The target is a peptidase C51 domain-containing protein from Clostridia, possibly just one domain of it, and the design is a 70-residue minibinder.

Target sequence: MCTRIKLAEIAKTEALRPFHGTLLNEESNIQPIVHLFPRWSVEKADRNWCAGFVYYCCMRAGFLFPYSPAECVSCSLAGCGGWEDFAIGDKRIEYHVGNDEKFIPESGDIVLYDRVFINLEHDHIGIVIENKTNTIIVAEGNTFNDNISRILERNKDEHIRAYIRIPNHFSYYQES

Starting binder: RRRRKGGEGLTERELQEVSPKFNLLLLSNDIEISDDIHDAIEDFREAIRDDYTPEEMMEILEEIAEELKQ

This is the structural model for those sequences.
Amino acid sequence: MCTRIKLAEIAKTEALRPFHGTLLNEESNIQPIVHLFPRWSVEKADRNWCAGFVYYCCMRAGFLFPYSPAECVSCSLAGCGGWEDFAIGDKRIEYHVGNDEKFIPESGDIVLYDRVFINLEHDHIGIVIENKTNTIIVAEGNTFNDNISRILERNKDEHIRAYIRIPNHFSYYQES
Amino acid sequence: RRRRKGGEGLTERELQEVSPKFNLLLLSNDIEISDDIHDAIEDFREAIRDDYTPEEMMEILEEIAEELKQ
């Protein structure tokens, strides 16, 4: 069954594969991520696949939901804004603002970032592997806009826009 | 096998149920395809979506996945 613990395990493994888009003298291996979305390609996705990586890991962990849930009004889940739309719009999913001191992030939570790349709102996203006192360990696609996946330690600071928590055994298609 | 014709093809919601299942089938079998093949499968799926139920579409896509293993 799909759980956040399994999501974290998948994210850790897949980030360390690593995935990379087009690099000098090396062909991309992000097709499994990109092809989850209609009419996307490595060329179009290069340096833009951080949200796609998160969706890919969710699918691998057994979380079955569409690439563009009905709640996604801004863009599909290939975009960070789509993840925010989804989490805010589906009441079964928890959305916790980044400065909520009462919220304790856990392995398998999704972290949404502000202004990590080019001073844009919700411009990056990752999967929490481990919560620490002042940092989180995060699995990410397209880390630092370098077109490669990594696991890294990030500060708990103003760049964390929100945490998104998908409930264990989430079933999108099942009515409530 | 029953087939639908005319205005009762897959809705967008039904296509969004079928597509993740097919994608997961490819992933679980370690099938990696080129962008060109991905686009061709999408063109094919769009071309026939009006003719089949979600279950029939999934059967067709499973046959495609089997051929891609070769």
């Amino acid at each position: 069954m799909c759980t956040r613990i399994k999501l974290a395990e998948i994210a850790k493994t897949e980030a360390l594969r690593p995935f990379h888009g087009t690099l000098l003298n090396e062909e991309s291996n992000i097709q499994p991520i990109v092809h989850l979305f209609p009419r996307w390609s490595v060329e179009k996705a290069d340096r833009n696949w951080c949200a796609g990586f998160v969706y890919y890991c969710c699918m691998r962990a057994g979380f079955l939901f569409p690439y563009s849930p009905a709640e996604c009004v801004s863009c599909s889940l290939a975009g960070c804004g789509g993840w925010e739309d989804f989490a805010i719009g589906d009441k079964r999913i928890e959305y916790h603002v980044g400065n909520d001191e009462k919220f304790i992030p856990e392995s398998g939570d999704i972290v949404l970032y502000d202004r990590v790349f080019i001073n844009l709102e919700h411009d990056h996203i990752g999967i929490v592997i481990e919560n620490k006192t002042n940092t989180i360990i995060v699995a990410e696609g397209n880390t630092f806009n370098d077109n490669i996946s990594r696991i890294l330690e990030r500060n708990k600071d103003e760049h964390i826009r929100a945490y998104i928590r998908i409930p264990n055994h989430f079933s999108y298609y099942q009515e409530s | 096998r029953r087939r639908r014709k005319g205005g009762e093809g897959l809705t967008e919601r039904e296509l969004q149920e079928v597509s993740p299942k097919f994608n997961l089938l490819l992933l679980s079998n370690d099938i990696e395809i080129s962008d060109d093949i991905h686009d061709a499968i999408e063109d094919f799926r769009e071309a026939i979506r009006d003719d089949y139920t979600p279950e029939e579409m999934m059967e067709i896509l499973e046959e495609i996945a089997e051929e891609l293993k070769q």

The target's site combines a largely nonpolar patch (L36, Y56, M59, L64, P66, Y67) with polar and charged residues such as R17, H35, R39 and R60. The binder meets it with two helices and their connecting loop. Every structure and outcome here is a computer prediction, and none is a laboratory measurement.

Each step mutates the parent sequence, the best design so far. Mutated residues belong to the binder; their partners belong to the target.

## Step 1: E32P

Problem: Loop residue E32 forms a salt bridge with R17 and rests against the target's P32. Does E32P help or hurt predicted binding?

Solution: It hurts, and no reliable pose emerges. Proline cannot pair with arginine and restricts the backbone; either could matter.

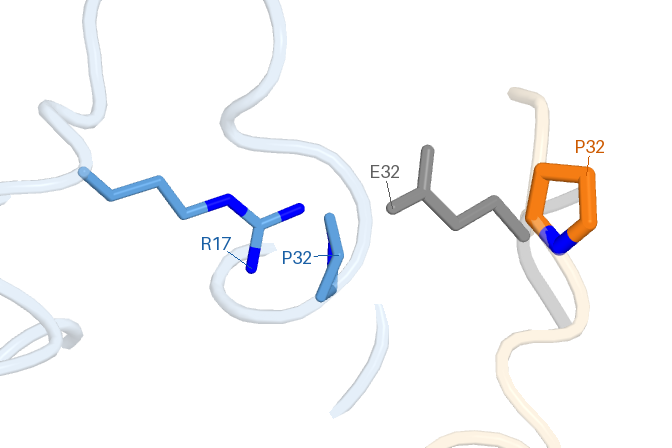
E32P near target R17 and P32, with the old side chain gray, the new one orange and target residues blue. Throughout, dashed lines are the polar contacts of just the one model drawn; some don't hold up in repeat predictions, and the text doesn't count them.

## Step 2: L24R

Problem: L24, in the first helix, packs against M59. Is predicted binding gained or reduced with L24R?

Solution: Gained, so L24R enters the parent sequence. Arginine keeps M59, reaches G62 and L64, and hydrogen-bonds to G62's backbone. Its long stem probably preserves leucine's packing while its tip adds a polar anchor, though contacts also change elsewhere.

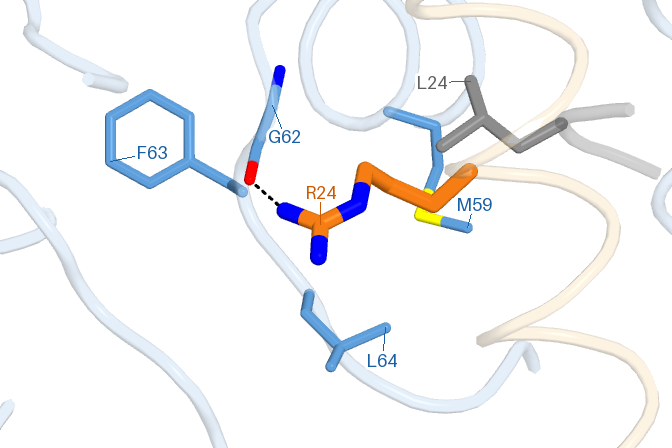
L24R with target M59, G62 and L64.

## Step 3: N29E

Problem: N29, late in the first helix, has no lasting target contact. In the model, does N29E tighten or loosen the complex?

Solution: It tightens it greatly and is carried forward. Glutamate makes no lasting contact either, while neighboring contacts rearrange. The effect may be indirect, perhaps through glutamate's greater preference for helices.

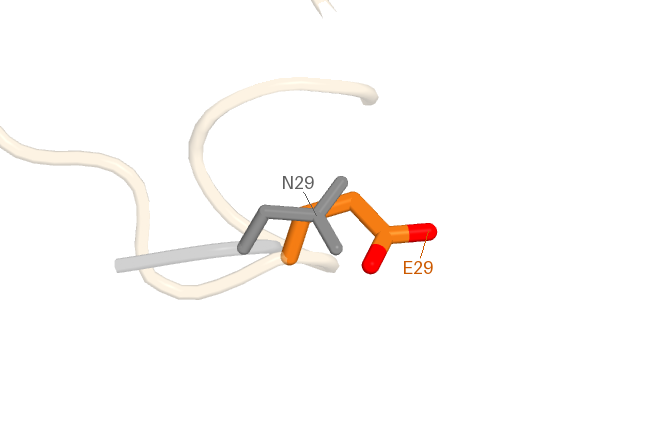
N29E, with no target residue close enough to draw.

## Step 4: E17K

Problem: The binder's E17, in the first helix, leans on Y173. How is predicted binding affected by E17K?

Solution: Very negatively, leaving no trustworthy pose. Lysine's long, flexible, positive side chain may suit this spot poorly, but the contacts do not establish why.

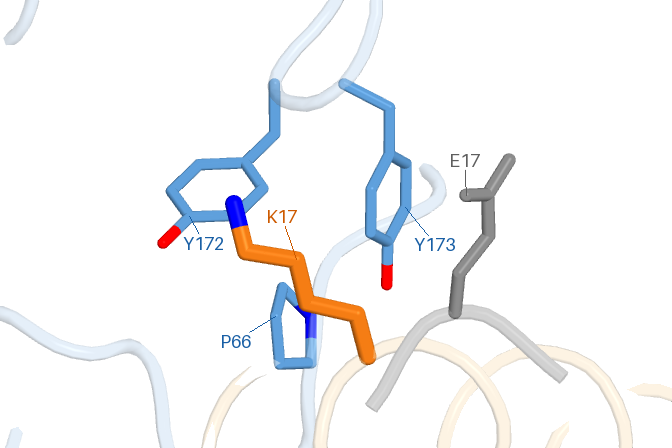
E17K near target Y172 and Y173.

## Step 5: D43P

Problem: D43, in the second helix, forms a salt bridge with R39 in the current parent. Would D43P tighten or loosen the predicted grip?

Solution: Loosen it sharply; the model cannot place the binder with confidence. Proline removes the charge and probably disrupts the helix too.

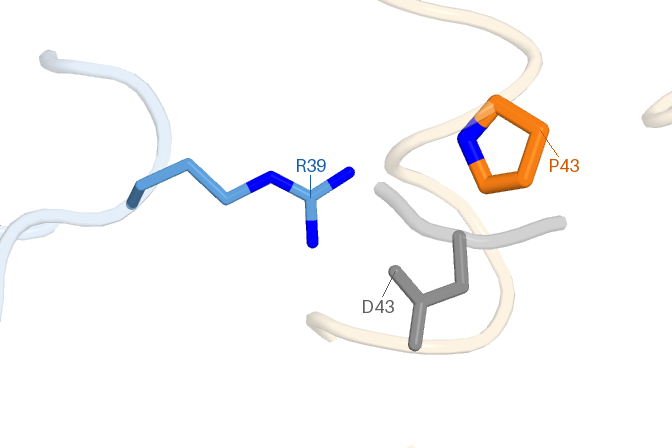
D43P near target R39.

## Step 6: D35Y

Problem: D35, in the second helix, hydrogen-bonds to the target's H35 and touches S41. Is a colleague right to expect poorer binding with D35Y?

Solution: Yes, far poorer in the prediction, with no dependable pose. A bulky ring probably cannot reproduce aspartate's short polar contact.

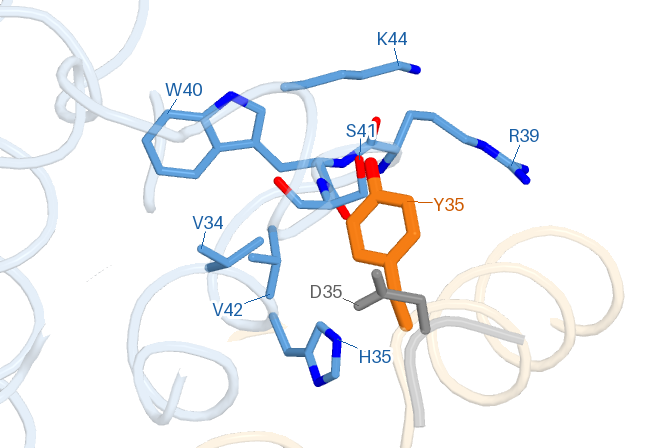
D35Y near target H35, S41 and V42.

## Step 7: N23F

Problem: N23, in the first helix, packs against L36 and hydrogen-bonds to its backbone. Does N23F help or hurt predicted binding?

Solution: It hurts badly, and the placement becomes uncertain. Phenylalanine might seem a natural neighbor for leucine, but its ring cannot make that hydrogen bond and may be too large.

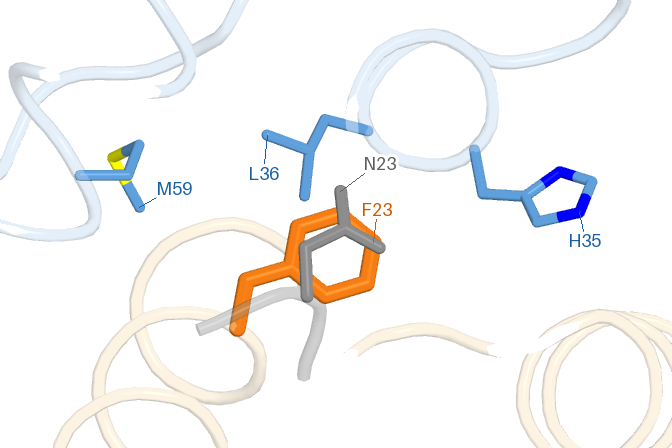
N23F with target H35, L36 and M59.

## Step 8: E46A

Problem: E46, in the second helix, only grazes R39. Is predicted binding gained or reduced with E46A?

Solution: Greatly reduced, with no convincing pose. So faint a contact hardly explains this, although glutamate may attract R39 from a distance.

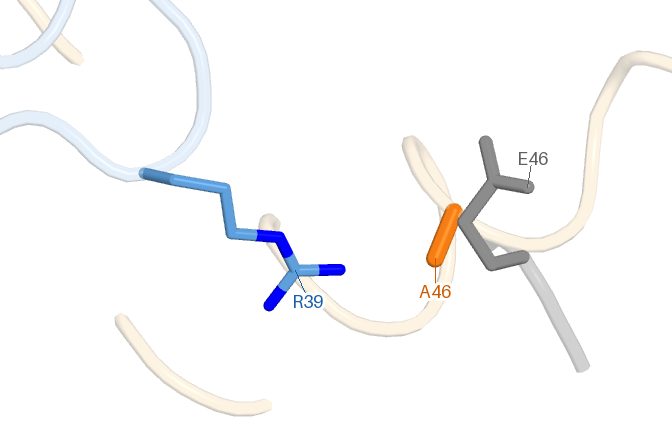
E46A near target R39.

## Step 9: E17M

Problem: The binder's E17 still rests on Y173. In the model, does E17M tighten or loosen the complex?

Solution: It loosens it severely, and no clear arrangement emerges. Methionine often packs well against aromatic rings, so the cause is unclear; like lysine, it may be too long and flexible.

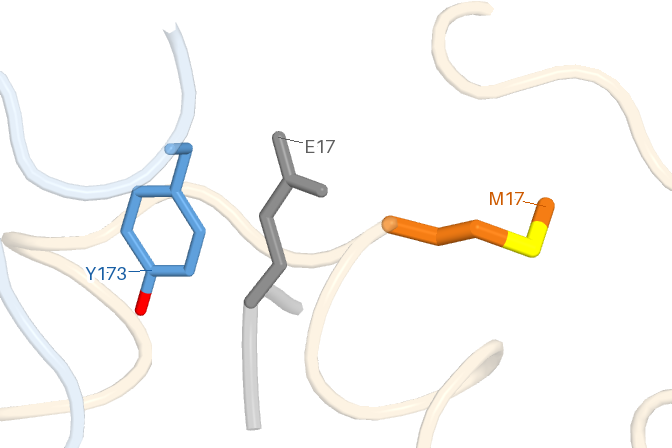
E17M near target Y173.

## Step 10: Q16I

Problem: Q16, in the first helix, lies against P66, Y67 and S68, hydrogen-bonding to Y67 and the backbones of S68 and Y173. How is predicted binding affected by Q16I?

Solution: Very negatively; the binder finds no secure position. Isoleucine branches near the backbone and has no polar tip, so it probably cannot engage this target loop as glutamine does.

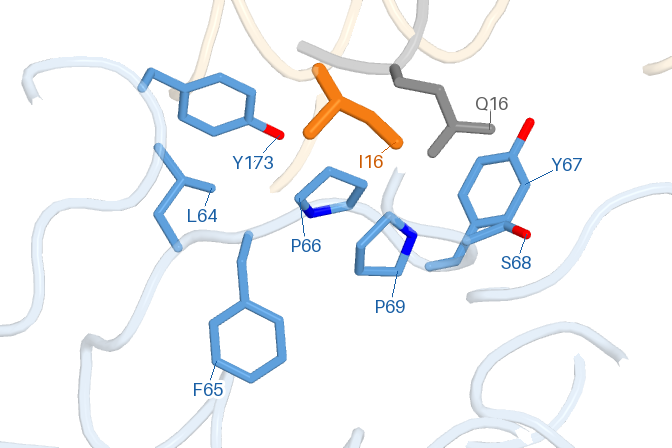
Q16I near target P66, Y67, S68 and Y173.

## Step 11: P20V

Problem: P20, in the first helix, packs against F65 and P66. Would P20V tighten or loosen the predicted grip?

Solution: Tighten it, and P20V joins the parent sequence. Valine touches M59, L64, P66 and Y67, while binder Q16 rearranges its hydrogen bonds. Valine probably fills the nonpolar patch better, and it restores the backbone NH that proline lacks.

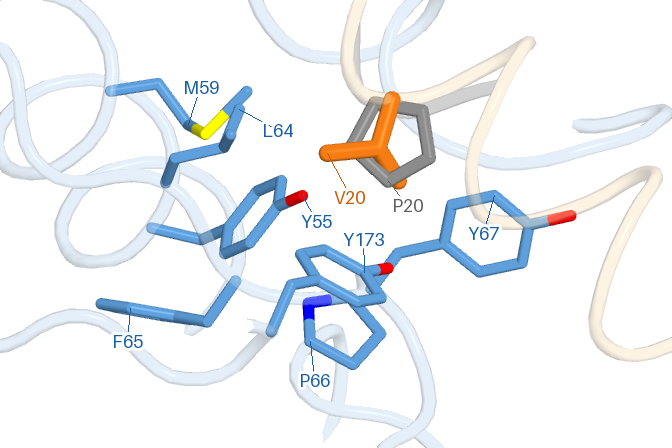
P20V with target M59, L64, F65, P66 and Y67.

## Step 12: L27F

Problem: L27, in the first helix, nestles among L36, Y56, M59 and R60. A colleague expects L27F to bind more poorly than the parent. Does the model agree?

Solution: Yes, it predicts much poorer binding and offers no reliable pose. Both residues are hydrophobic, suggesting that the rigid ring is the wrong size or shape.

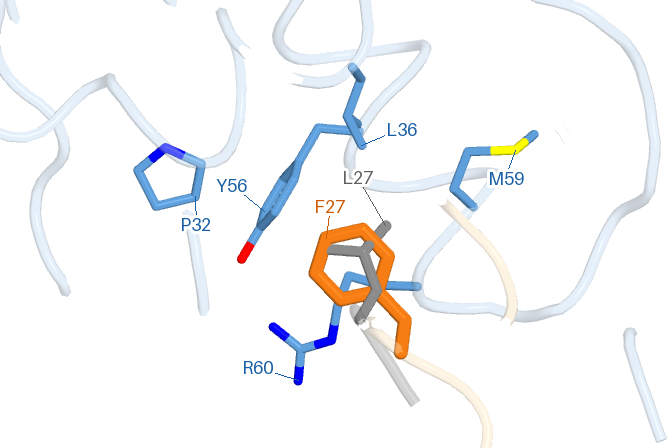
L27F with target L36, Y56, M59 and R60.

## Step 13: Q16E

Problem: Q16 now lies along P66, Y67 and S68, hydrogen-bonding to the backbones of the latter two. Does Q16E help or hurt predicted binding?

Solution: Neither, so the parent keeps glutamine. Glutamate retains the packing on P66 and Y67 and the bond to S68's backbone. Its similar shape and polar tip probably suffice.

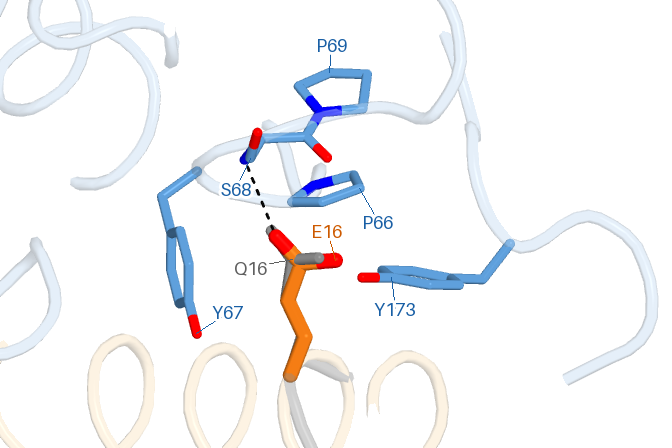
Q16E with target P66, Y67 and S68.

## Step 14: E17L

Problem: The binder's E17 continues to pack against Y173. Is predicted binding gained or reduced with E17L?

Solution: Neither; it is about unchanged, and the parent stays. Leucine also packs against Y173, and binder I33 and D35 gain contacts. Negative charge therefore seems dispensable here. Leucine's compactness may distinguish it from lysine and methionine, but that is uncertain.

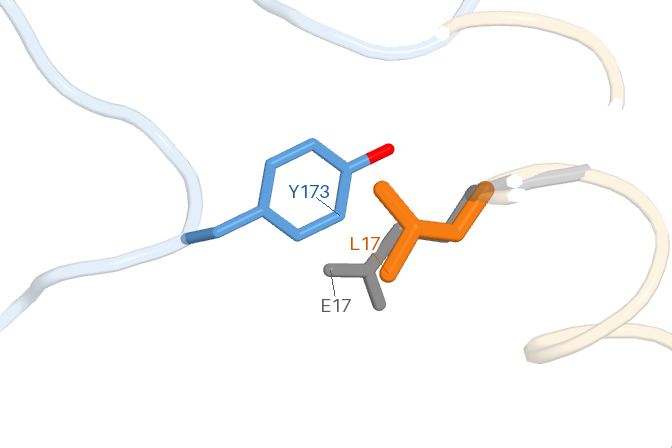
E17L with target Y173.

## Step 15: Q16W

Problem: Q16 still engages the target loop from P66 to S68. In the model, does Q16W tighten or loosen the complex?

Solution: It loosens it greatly. Tryptophan touches Y67 and S68 and hydrogen-bonds to Y67, but the bond to S68's backbone disappears, and binder V20 loses M59 and L64. The large ring may push the helix off the nonpolar patch.

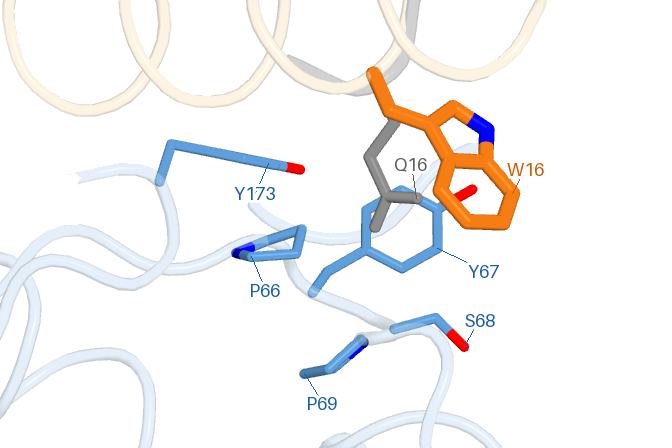
Q16W with target P66, Y67 and S68.

## Step 16: L27K

Problem: L27 remains surrounded by L36, Y56, M59 and R60. How is predicted binding affected by L27K?

Solution: Very negatively, with no credible pose. Lysine would bring positive charge into a mostly nonpolar pocket beside R60. Together with L27F, this suggests that both shape and hydrophobicity matter.

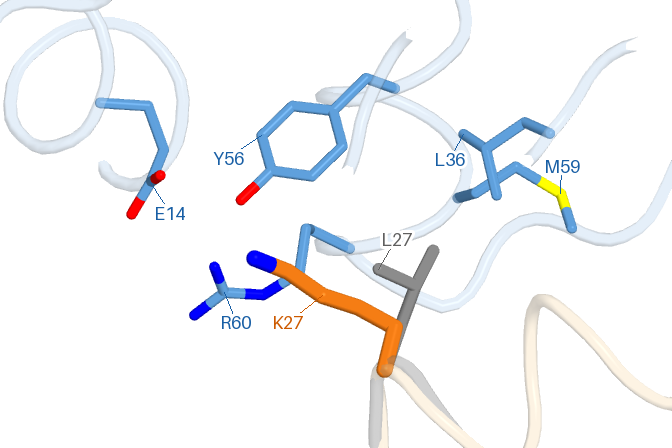
L27K near target L36, Y56, M59 and R60.

## Step 17: I33T

Problem: Loop residue I33 just brushes the target's H35. Would I33T tighten or loosen the predicted grip?

Solution: Loosen it markedly. Threonine makes no lasting contact, and the binder shifts. Its L27 backbone gains a hydrogen bond to R60, but its Q16 stops packing on S68, V20 leaves L64, and E32 loses the target's R17. Isoleucine may support the binder's own shape.

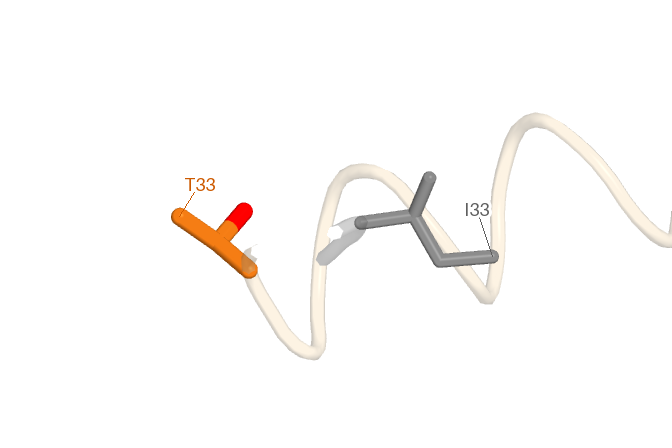
I33T, with no target residue near enough to show.

## What the target wants

The best design carries P20V, L24R and N29E and is predicted to bind far better than the start, with a confidently modelled interface.

Final binder: RRRRKGGEGLTERELQEVSVKFNRLLLSEDIEISDDIHDAIEDFREAIRDDYTPEEMMEILEEIAEELKQ

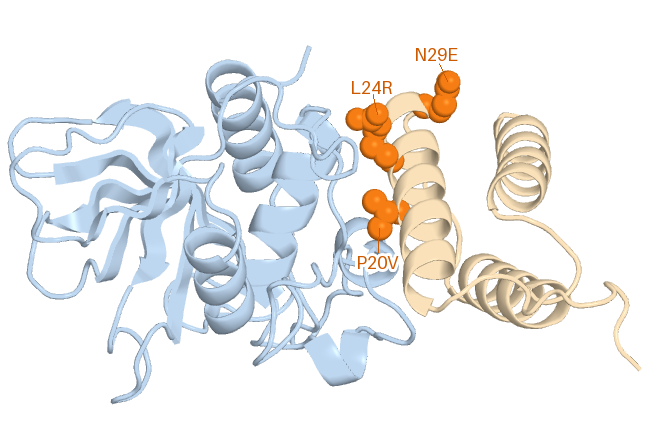
The final complex, with the target pale blue, the binder pale orange and the side chains changed from the start as orange spheres.

The predictions favor modest hydrophobic side chains on the binder's first helix: V20 against target M59, L64, P66 and Y67, and L27 among target L36, Y56, M59 and R60. Polar side chains around them reach the target's backbone: binder glutamine or glutamate at 16 to S68, N23 to L36, and R24 to G62. Binder position 17 accepts glutamate or leucine against target Y173.

Along the loop and second helix, the modelled interface pairs binder acids with target arginines: D30 with R60, E32 with R17, and E42 and D43 with R39. Binder D35 hydrogen-bonds to target H35. The predictions also favor keeping binder E29, I33 and E46, despite little or no direct contact.

They disfavor the aromatic rings tried at binder positions 16, 23, 27 and 35, isoleucine at 16, proline at 32 or 43, lysine at 17 or 27, and methionine at 17.